# Side-chain substitutions in a minibinder against a Hoeflea Hpt domain

A surface rich in glycine and alanine poses a chemical problem for a binder, because it offers few side chains to grasp or to pair with. The site on the Hpt domain-containing protein from Hoeflea combined such a helical surface with larger nonpolar residues, scattered charges and an N-terminal loop.

Target sequence: MASYTPNASASQELPQAALDRIAELRRLFIERSDANLLQIRKLLELREVSGGSREKDGELIKLAHSLAGASALFGFPAQGEAAFNAETLLRSPGYSEAEFARVFRDLIGRLSALN

Starting design, a 73-residue helical minibinder: MSKKLLKKFLELLEEIKEYAKESGLSAEEANQIMSQIVLYFFEENNVDEEDIDDLEYEFFKSWRSFERAAEAQ

A model of the two together, with the target as the first chain:
């Protein structure tokens, strides 16, 4: 019977072409992560200029949600956790500005270090 | 996303976590192996781009669960 699951040790047996493609996908993720960082910074600037308006929280949630999944998969689980914490905060009722600053400082720091 | 694909993926995640636990892998070693197997699964099953986003988030949730269990030791 064919297994739906590759043997966990099968990662050591993957063809070189597959390993090369995985490395390329990781490079593309890093480029996308840079674009996401720029978008996050833009949204934070707009938020500051608007006196802390939360109108753009939905866009930040979408970015954070996507980063959480992809970051963990491409070998950056700490970045993924930071993104998850940001998403979780923004979905919570009545988060404080101090919490917002702490959570996004951490996320931005990790995204910036990726380059 | 089909329920068959999701079920197959969730079963894969449970098997990888069990392997990593039984093998005594460090968190970094486990992440590297799990991510490689998951990315290979996406290729083997021709997972489309929309489904990849959903499955990436499922992987993240499963990874968080694995990491937290390891830290509880």
């Amino acid at each position: 019977m064919a297994s739906y699951t590759p043997n966990a040790s099968a990662s050591q047996e993957l063809p070189q072409a597959a390993l090369d493609r995985i490395a390329e996908l990781r490079r593309l993720f890093i480029e996308r992560s840079d674009a996401n960082l720029l978008q996050i910074r833009k949204l934070l600037e707009l938020r500051e200029v608007s006196g802390g308006s939360r109108e753009k929280d939905g866009e930040l949630i979408k970015l954070a949600h996507s980063l959480a999944g992809a970051s963990a998969l491409f070998g950056f689980p700490a970045q993924g956790e930071a993104a998850f914490n940001a998403e979780t905060l923004l979905r919570s009722p009545g988060y404080s500005e101090a919490e917002f600053a702490r959570v996004f400082r951490d996320l931005i720091g990790r995204l910036s270090a990726l380059n | 996303m089909s329920k068959k694909l999701l079920k197959k993926f969730l079963e894969l995640l449970e098997e990888i976590k069990e392997y990593a636990k039984e093998s005594g892998l460090s968190a970094e070693e486990a992440n590297q192996i799990m991510s490689q197997i998951v990315l290979y699964f996406f290729e083997e099953n021709n997972v489309d781009e929309e489904d990849i986003d959903d499955l990436e988030y499922e992987f993240f949730k499963s990874w968080r669960s694995f990491e937290r269990a390891a830290e509880a030791q």

All structures and binding effects described here were computed, and none was measured. Each round tested a substitution in the binder against the running best.

## 1. Tyr40Asp

Tyr40, in the binder's second helix, rested against target Leu14 and Ala18. The predicted verdict on Tyr40Asp was unfavorable, and the starting design was retained. Asp40 formed a salt bridge with target Arg21, but the pose shifted and contacts elsewhere rearranged, with binder Phe42 leaving target Leu73. The ion pair apparently did not repay the lost nonpolar packing.

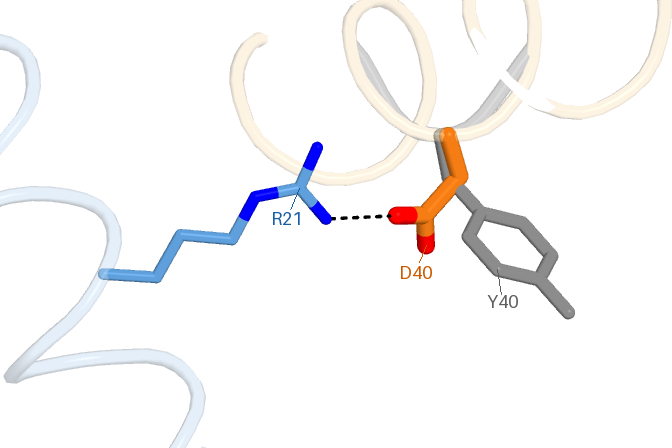
Tyr40Asp near target Arg21, with the old binder laid onto the new pose, the old side chain gray, the new one orange and the target residue blue. The close-ups each come from a single predicted structure, whose polar contacts are dashed; the text goes by what most predictions agree on, which may be fewer bonds.

## 2. Ile33Phe

Ile33, also in the second helix, only grazed target Ser11. With Ile33Phe, the binder's affinity was predicted to rise sharply, and this variant became the running best. Phe33 lay against target Pro6, although binder Arg68 lost its salt bridge to target Glu81. Aromatic faces pair well with proline rings, which probably gave the binder a better hold on the target's N-terminal loop.

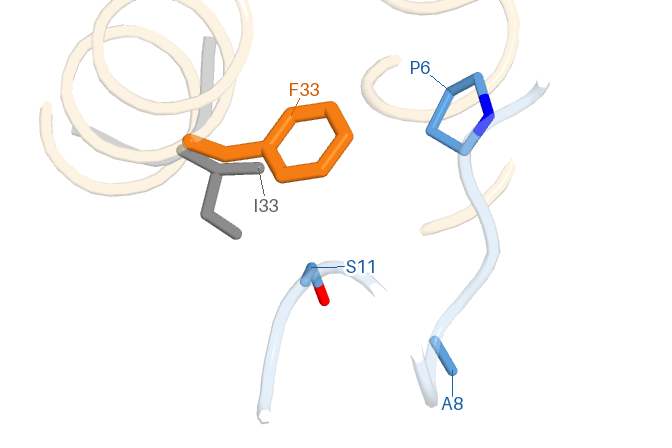
Ile33Phe with target Pro6, Ala8 and Ser11.

## 3. Phe60Asp

Phe60, in the third helix, sat among target Ala68, Ala72, Gly80, Glu81 and Phe84. The Phe60Asp form was predicted to grip the target far less tightly and was discarded. It could not be placed on the target with confidence. The ring had presumably filled the space above the small target residues, whereas aspartate would bring a poorly solvated charge close to target Glu81.

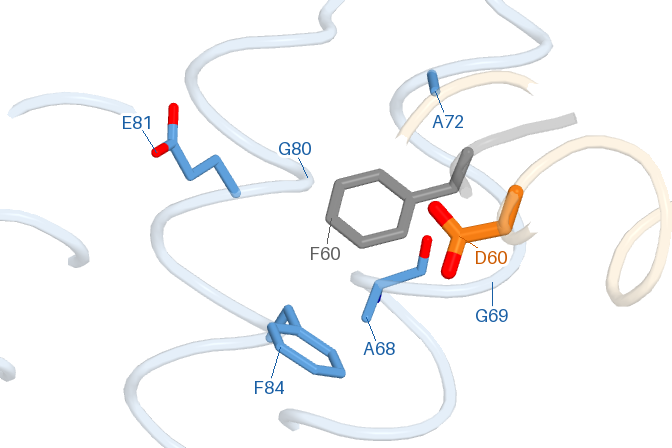
Phe60Asp with target Ala68, Ala72, Gly80, Glu81 and Phe84.

## 4. Glu67Gln

Glu67, in the third helix, lay near the like charge of target Glu81. Glu67Gln left predicted affinity about level and was not adopted. Gln67 made no lasting target contact, while binder Phe60 gained one with target Gly69. Any repulsion relieved was probably weak, perhaps because water already screened it.

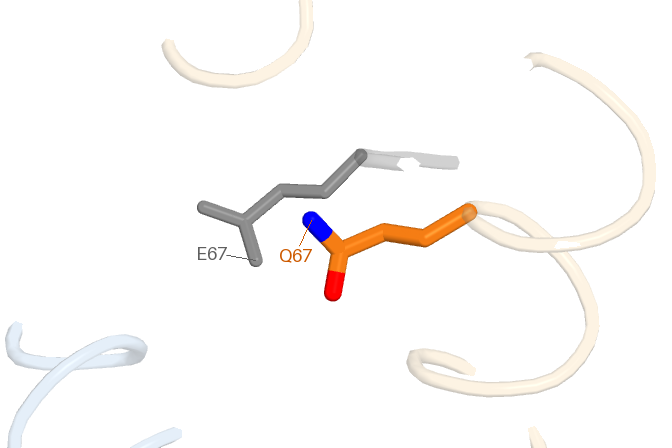
Glu67Gln, with no target residue close enough to be drawn.

## 5. Glu56Lys

Glu56, in the third helix, stretched across target Gly69, Ala70 and Leu73. Glu56Lys was judged detrimental to predicted binding, so glutamate stayed. Lysine touched the same residues, and binder Tyr19 and Tyr57 even gained contacts. The contacts therefore did not explain the loss, although the reversed charge may have mattered.

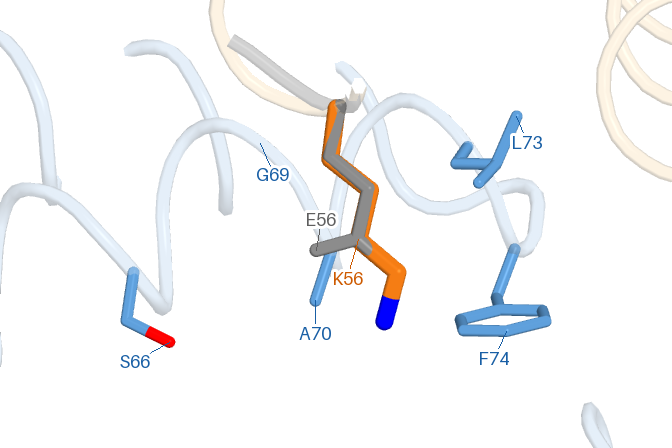
Glu56Lys with target Ser66, Gly69, Ala70, Leu73 and Phe74.

## 6. Tyr57Asp

Tyr57, in the third helix, leaned on target His65 and hydrogen-bonded to target Glu87. A binder carrying Tyr57Asp was expected to lose much affinity, and the substitution was rejected. Asp57 hydrogen-bonded to target His65 in a shifted pose. The short carboxylate probably could replace neither the ring's surface nor a hydroxyl able to donate a hydrogen bond to glutamate.

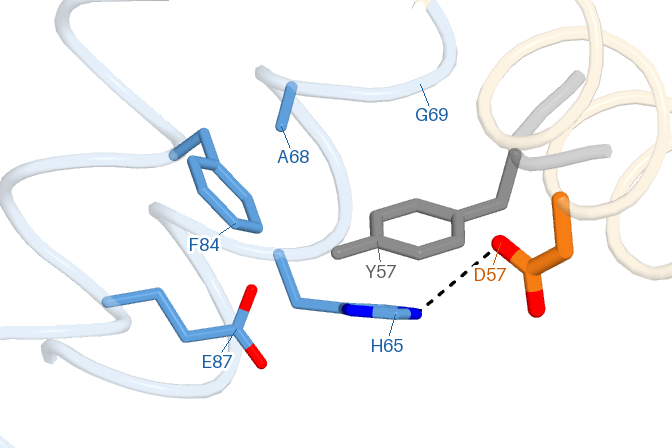
Tyr57Asp with target His65, Ala68, Gly69, Phe84 and Glu87.

## 7. Ile16Val

Ile16, in the first helix, touched target Pro6. The Ile16Val form held the target about as tightly in the prediction, and the running best was unchanged. Valine, one carbon smaller, had no persistent target contact, suggesting that this touch had contributed little.

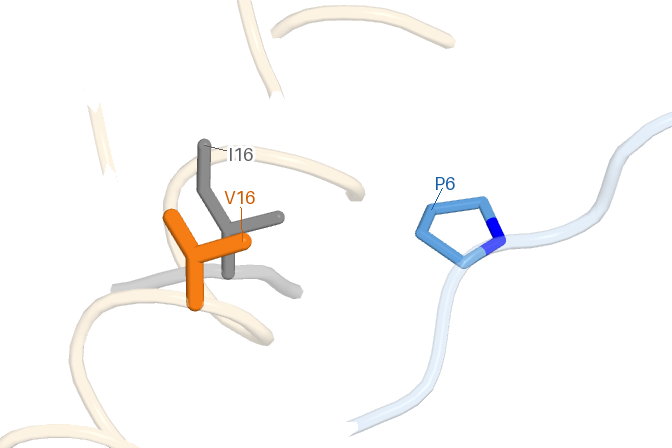
Ile16Val with target Pro6.

## 8. Leu12Phe

Leu12, in the first helix, had no consistent contact with the target. Leu12Phe brought a loss of predicted affinity and was dropped. Phe12 merely brushed target Pro6, and binder Tyr57 gained contact with target Ala68. Neither change accounted for the loss; the larger ring may have fitted poorly within the binder itself.

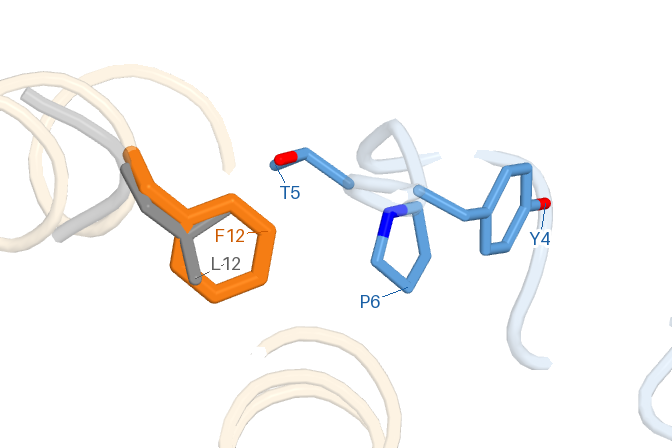
Leu12Phe with target Tyr4, Thr5 and Pro6.

## 9. Arg64Ser

Arg64, in the third helix, formed a salt bridge with target Glu81 and lay against target Phe84. The computed verdict on Arg64Ser was strongly unfavorable, and arginine was kept. Serine maintained neither interaction. Arginine probably suited this spot through both charge and reach, although this round could not separate the two.

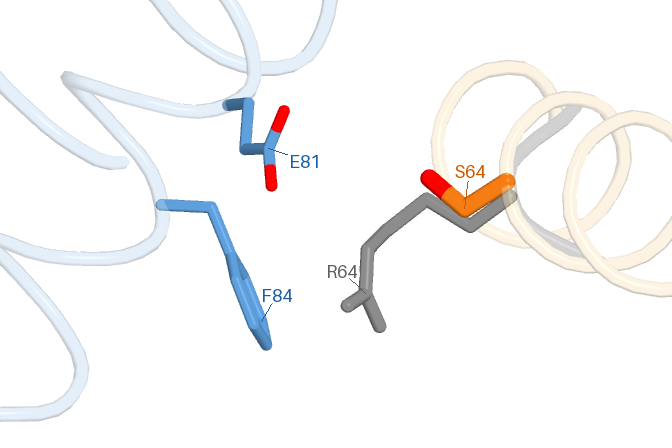
Arg64Ser with target Glu81 and Phe84.

## 10. Phe33Gly

Phe33, carried forward from round 2, rested on target Pro6. With Phe33Gly, affinity was predicted to fall steeply, so phenylalanine remained. Glycine only skimmed target Ala8 and Ser11. Binder Ile37 gained contact with target Ala8, while binder Asn31 lost contact with target Pro77. Removal of the ring was the likely cause, possibly compounded by glycine's tendency to loosen helices.

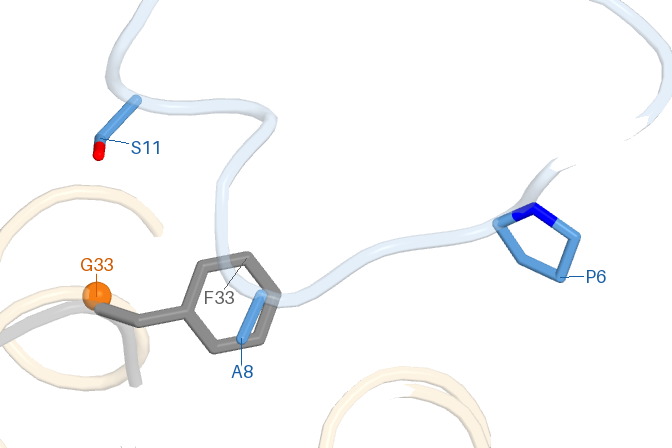
Phe33Gly with target Pro6, Ala8 and Ser11.

## 11. Leu39Ile

Leu39, in the second helix, nestled among target Ile22, Leu73 and Phe74. The Leu39Ile form was modelled to grip about as firmly and was not carried forward. Isoleucine met the same residues, suggesting that this hydrophobic patch tolerated different branching in a side chain of equal size.

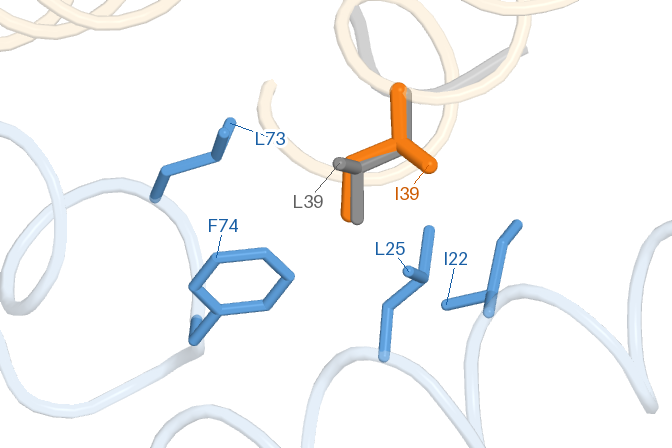
Leu39Ile with target Ile22, Leu25, Leu73 and Phe74.

## 12. Leu39Glu

Binder Leu39, still against target Ile22, Leu73 and Phe74, was next replaced by glutamate. Leu39Glu produced a large loss of predicted affinity and was rejected. No reliable bound arrangement emerged. Together with the tolerated isoleucine, this implied that the patch needed a nonpolar partner and offered nothing to compensate a buried carboxylate.

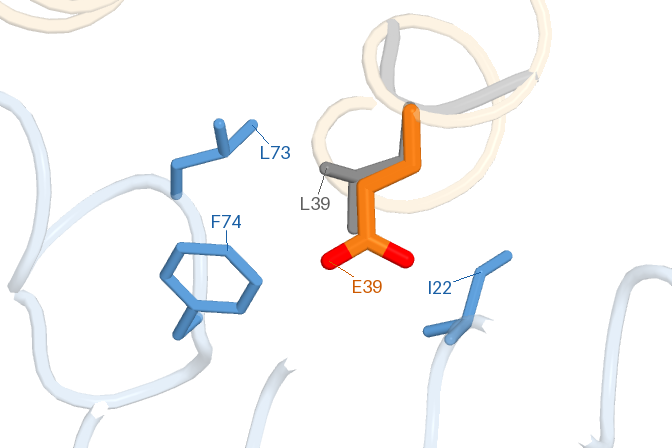
Leu39Glu laid onto the earlier design's pose, with target Ile22, Leu73 and Phe74.

## 13. Asn31Glu

Asn31, in the second helix, hydrogen-bonded to the backbone of target Ala72 and touched target Pro77. Asn31Glu was assessed as highly detrimental to predicted binding, and asparagine stayed. The pose shifted, leaving Glu31 in only glancing contact with target Ala72, Leu73 and Gly75. An amide can donate a hydrogen bond to a backbone carbonyl, whereas the longer, charged glutamate cannot, which probably explained the loss.

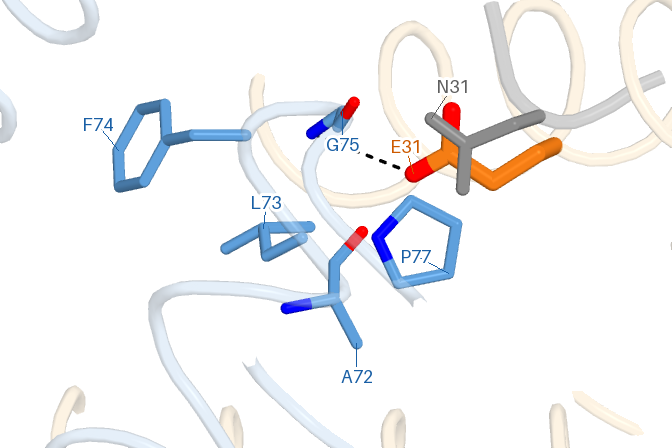
Asn31Glu with target Ala72, Leu73, Phe74, Gly75 and Pro77.

## 14. Trp63Val

Trp63, in the third helix, lay against target Pro77. A binder bearing Trp63Val was expected to have far lower affinity, and the running best stood. Valine made no stable target contact, and binder Asn31 lost its interactions with target Ala72 and Pro77. The broad indole may thus have both covered the proline and helped to position Asn31.

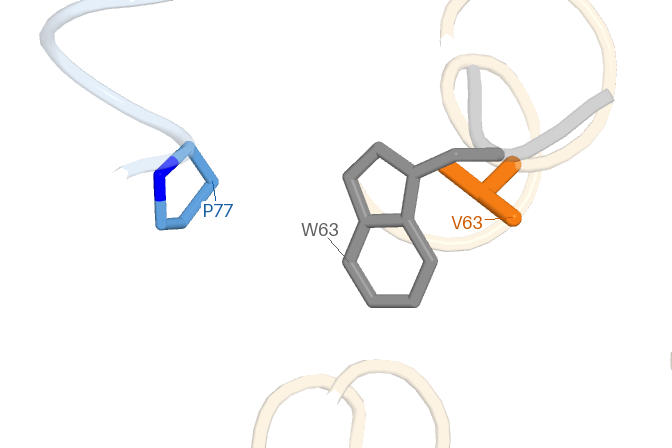
Trp63Val with target Pro77.

## 15. Phe33Leu

Binder Phe33, the partner of target Pro6, was changed to leucine. The Phe33Leu form was predicted to hold the target much more weakly and was set aside. Leu33 and binder Ile37 touched target Ala8, and binder Arg68 regained its salt bridge to target Glu81, but binder Asn31 lost its hold on target Ala72 and Pro77. Since isoleucine, glycine and leucine all fell well short of phenylalanine, the position appeared to reward a large, flat ring beyond hydrophobicity alone.

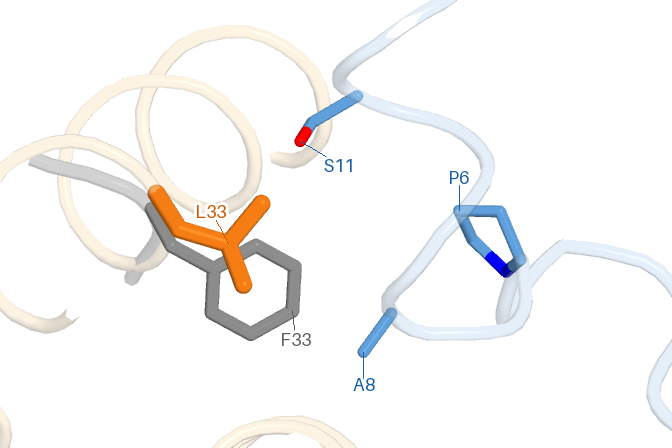
Phe33Leu with target Pro6, Ala8 and Ser11.

## 16. Tyr19Asp

Tyr19, in the first helix, contacted target Asn7 and Ala8 and hydrogen-bonded to the backbone of the latter. Tyr19Asp gave a gain in predicted affinity and became the running best. Asp19 sat against target Tyr4 and Pro6, hydrogen-bonding to that tyrosine and to the backbone of target Asn7. Binder Phe33 also gained contact with target Tyr4. The smaller polar side chain probably let the target's loop settle more closely against the binder.

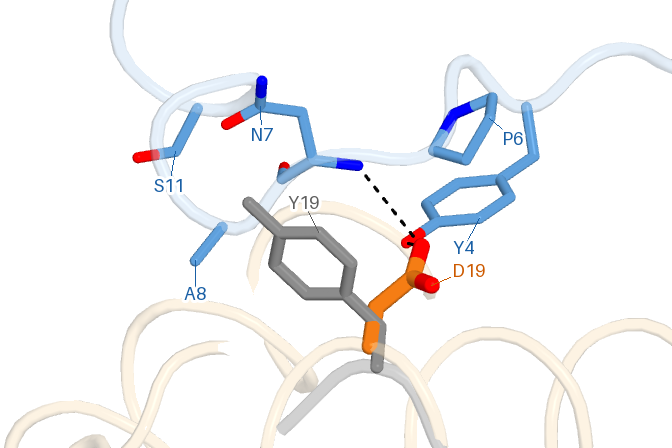
Tyr19Asp with target Tyr4, Pro6, Asn7, Ala8 and Ser11.

## 17. Glu15Ile

Glu15, in the first helix, made only marginal contact with target Tyr4. The predicted effect of Glu15Ile was inconsequential, and glutamate was retained. Ile15 made fuller contact with that tyrosine, but the added nonpolar surface was apparently too peripheral to matter.

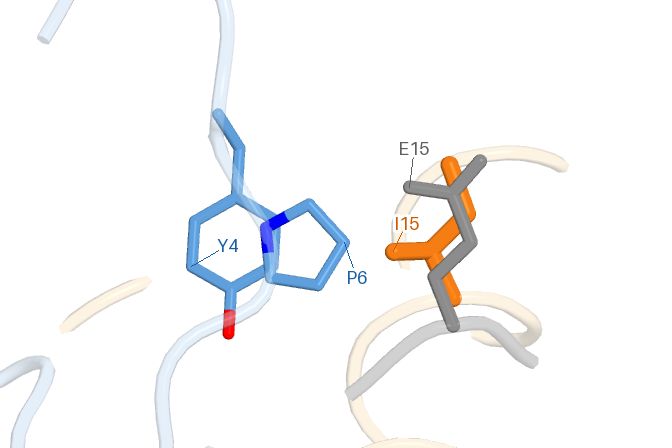
Glu15Ile with target Tyr4 and Pro6.

## The final design and the target's preferences

The best design overall carried Tyr19Asp/Ile33Phe and was predicted to bind far better than the starting design, with a confidently modelled interface. In this final model, binder Phe33 lay against target Tyr4, Asn7 and Ala8, so its value may lie in covering the loop generally, more than in its earlier pairing with target Pro6.

Final sequence: MSKKLLKKFLELLEEIKEDAKESGLSAEEANQFMSQIVLYFFEENNVDEEDIDDLEYEFFKSWRSFERAAEAQ

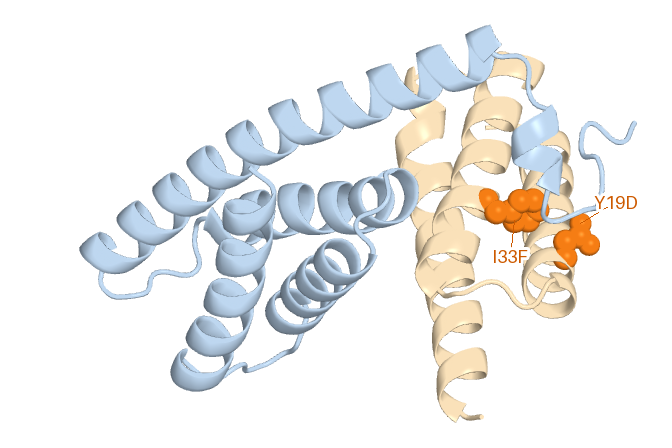
The whole final complex, with the target pale blue, the binder pale orange and the Tyr19Asp/Ile33Phe side chains as orange spheres.

On the target's helical surface, the predictions favored large nonpolar side chains from the binder: Phe60 over the alanines and glycine beside target Phe84, Trp63 on target Pro77, leucine or isoleucine at position 39 against target Ile22, Leu73 and Phe74, and Tyr40 by target Leu14. They also favored well-matched polar partners, namely binder Asn31 for the backbone of target Ala72, binder Tyr57 for target Glu87, and binder Arg64 for target Glu81. At the target's N-terminal loop, they preferred an aromatic ring at binder position 33 and a short hydrogen-bonding aspartate at position 19.

The predictions disfavored acidic replacements at binder positions 31, 39, 40, 57 and 60, smaller side chains at 33, 63 and 64, lysine at 56 and phenylalanine at 12. The substitutions tried at 15, 16 and 67 made little difference. A new salt bridge or hydrogen bond was no guarantee of better predicted binding: aspartate was favored where its polar contacts came with close packing, and disfavored where they came at its expense.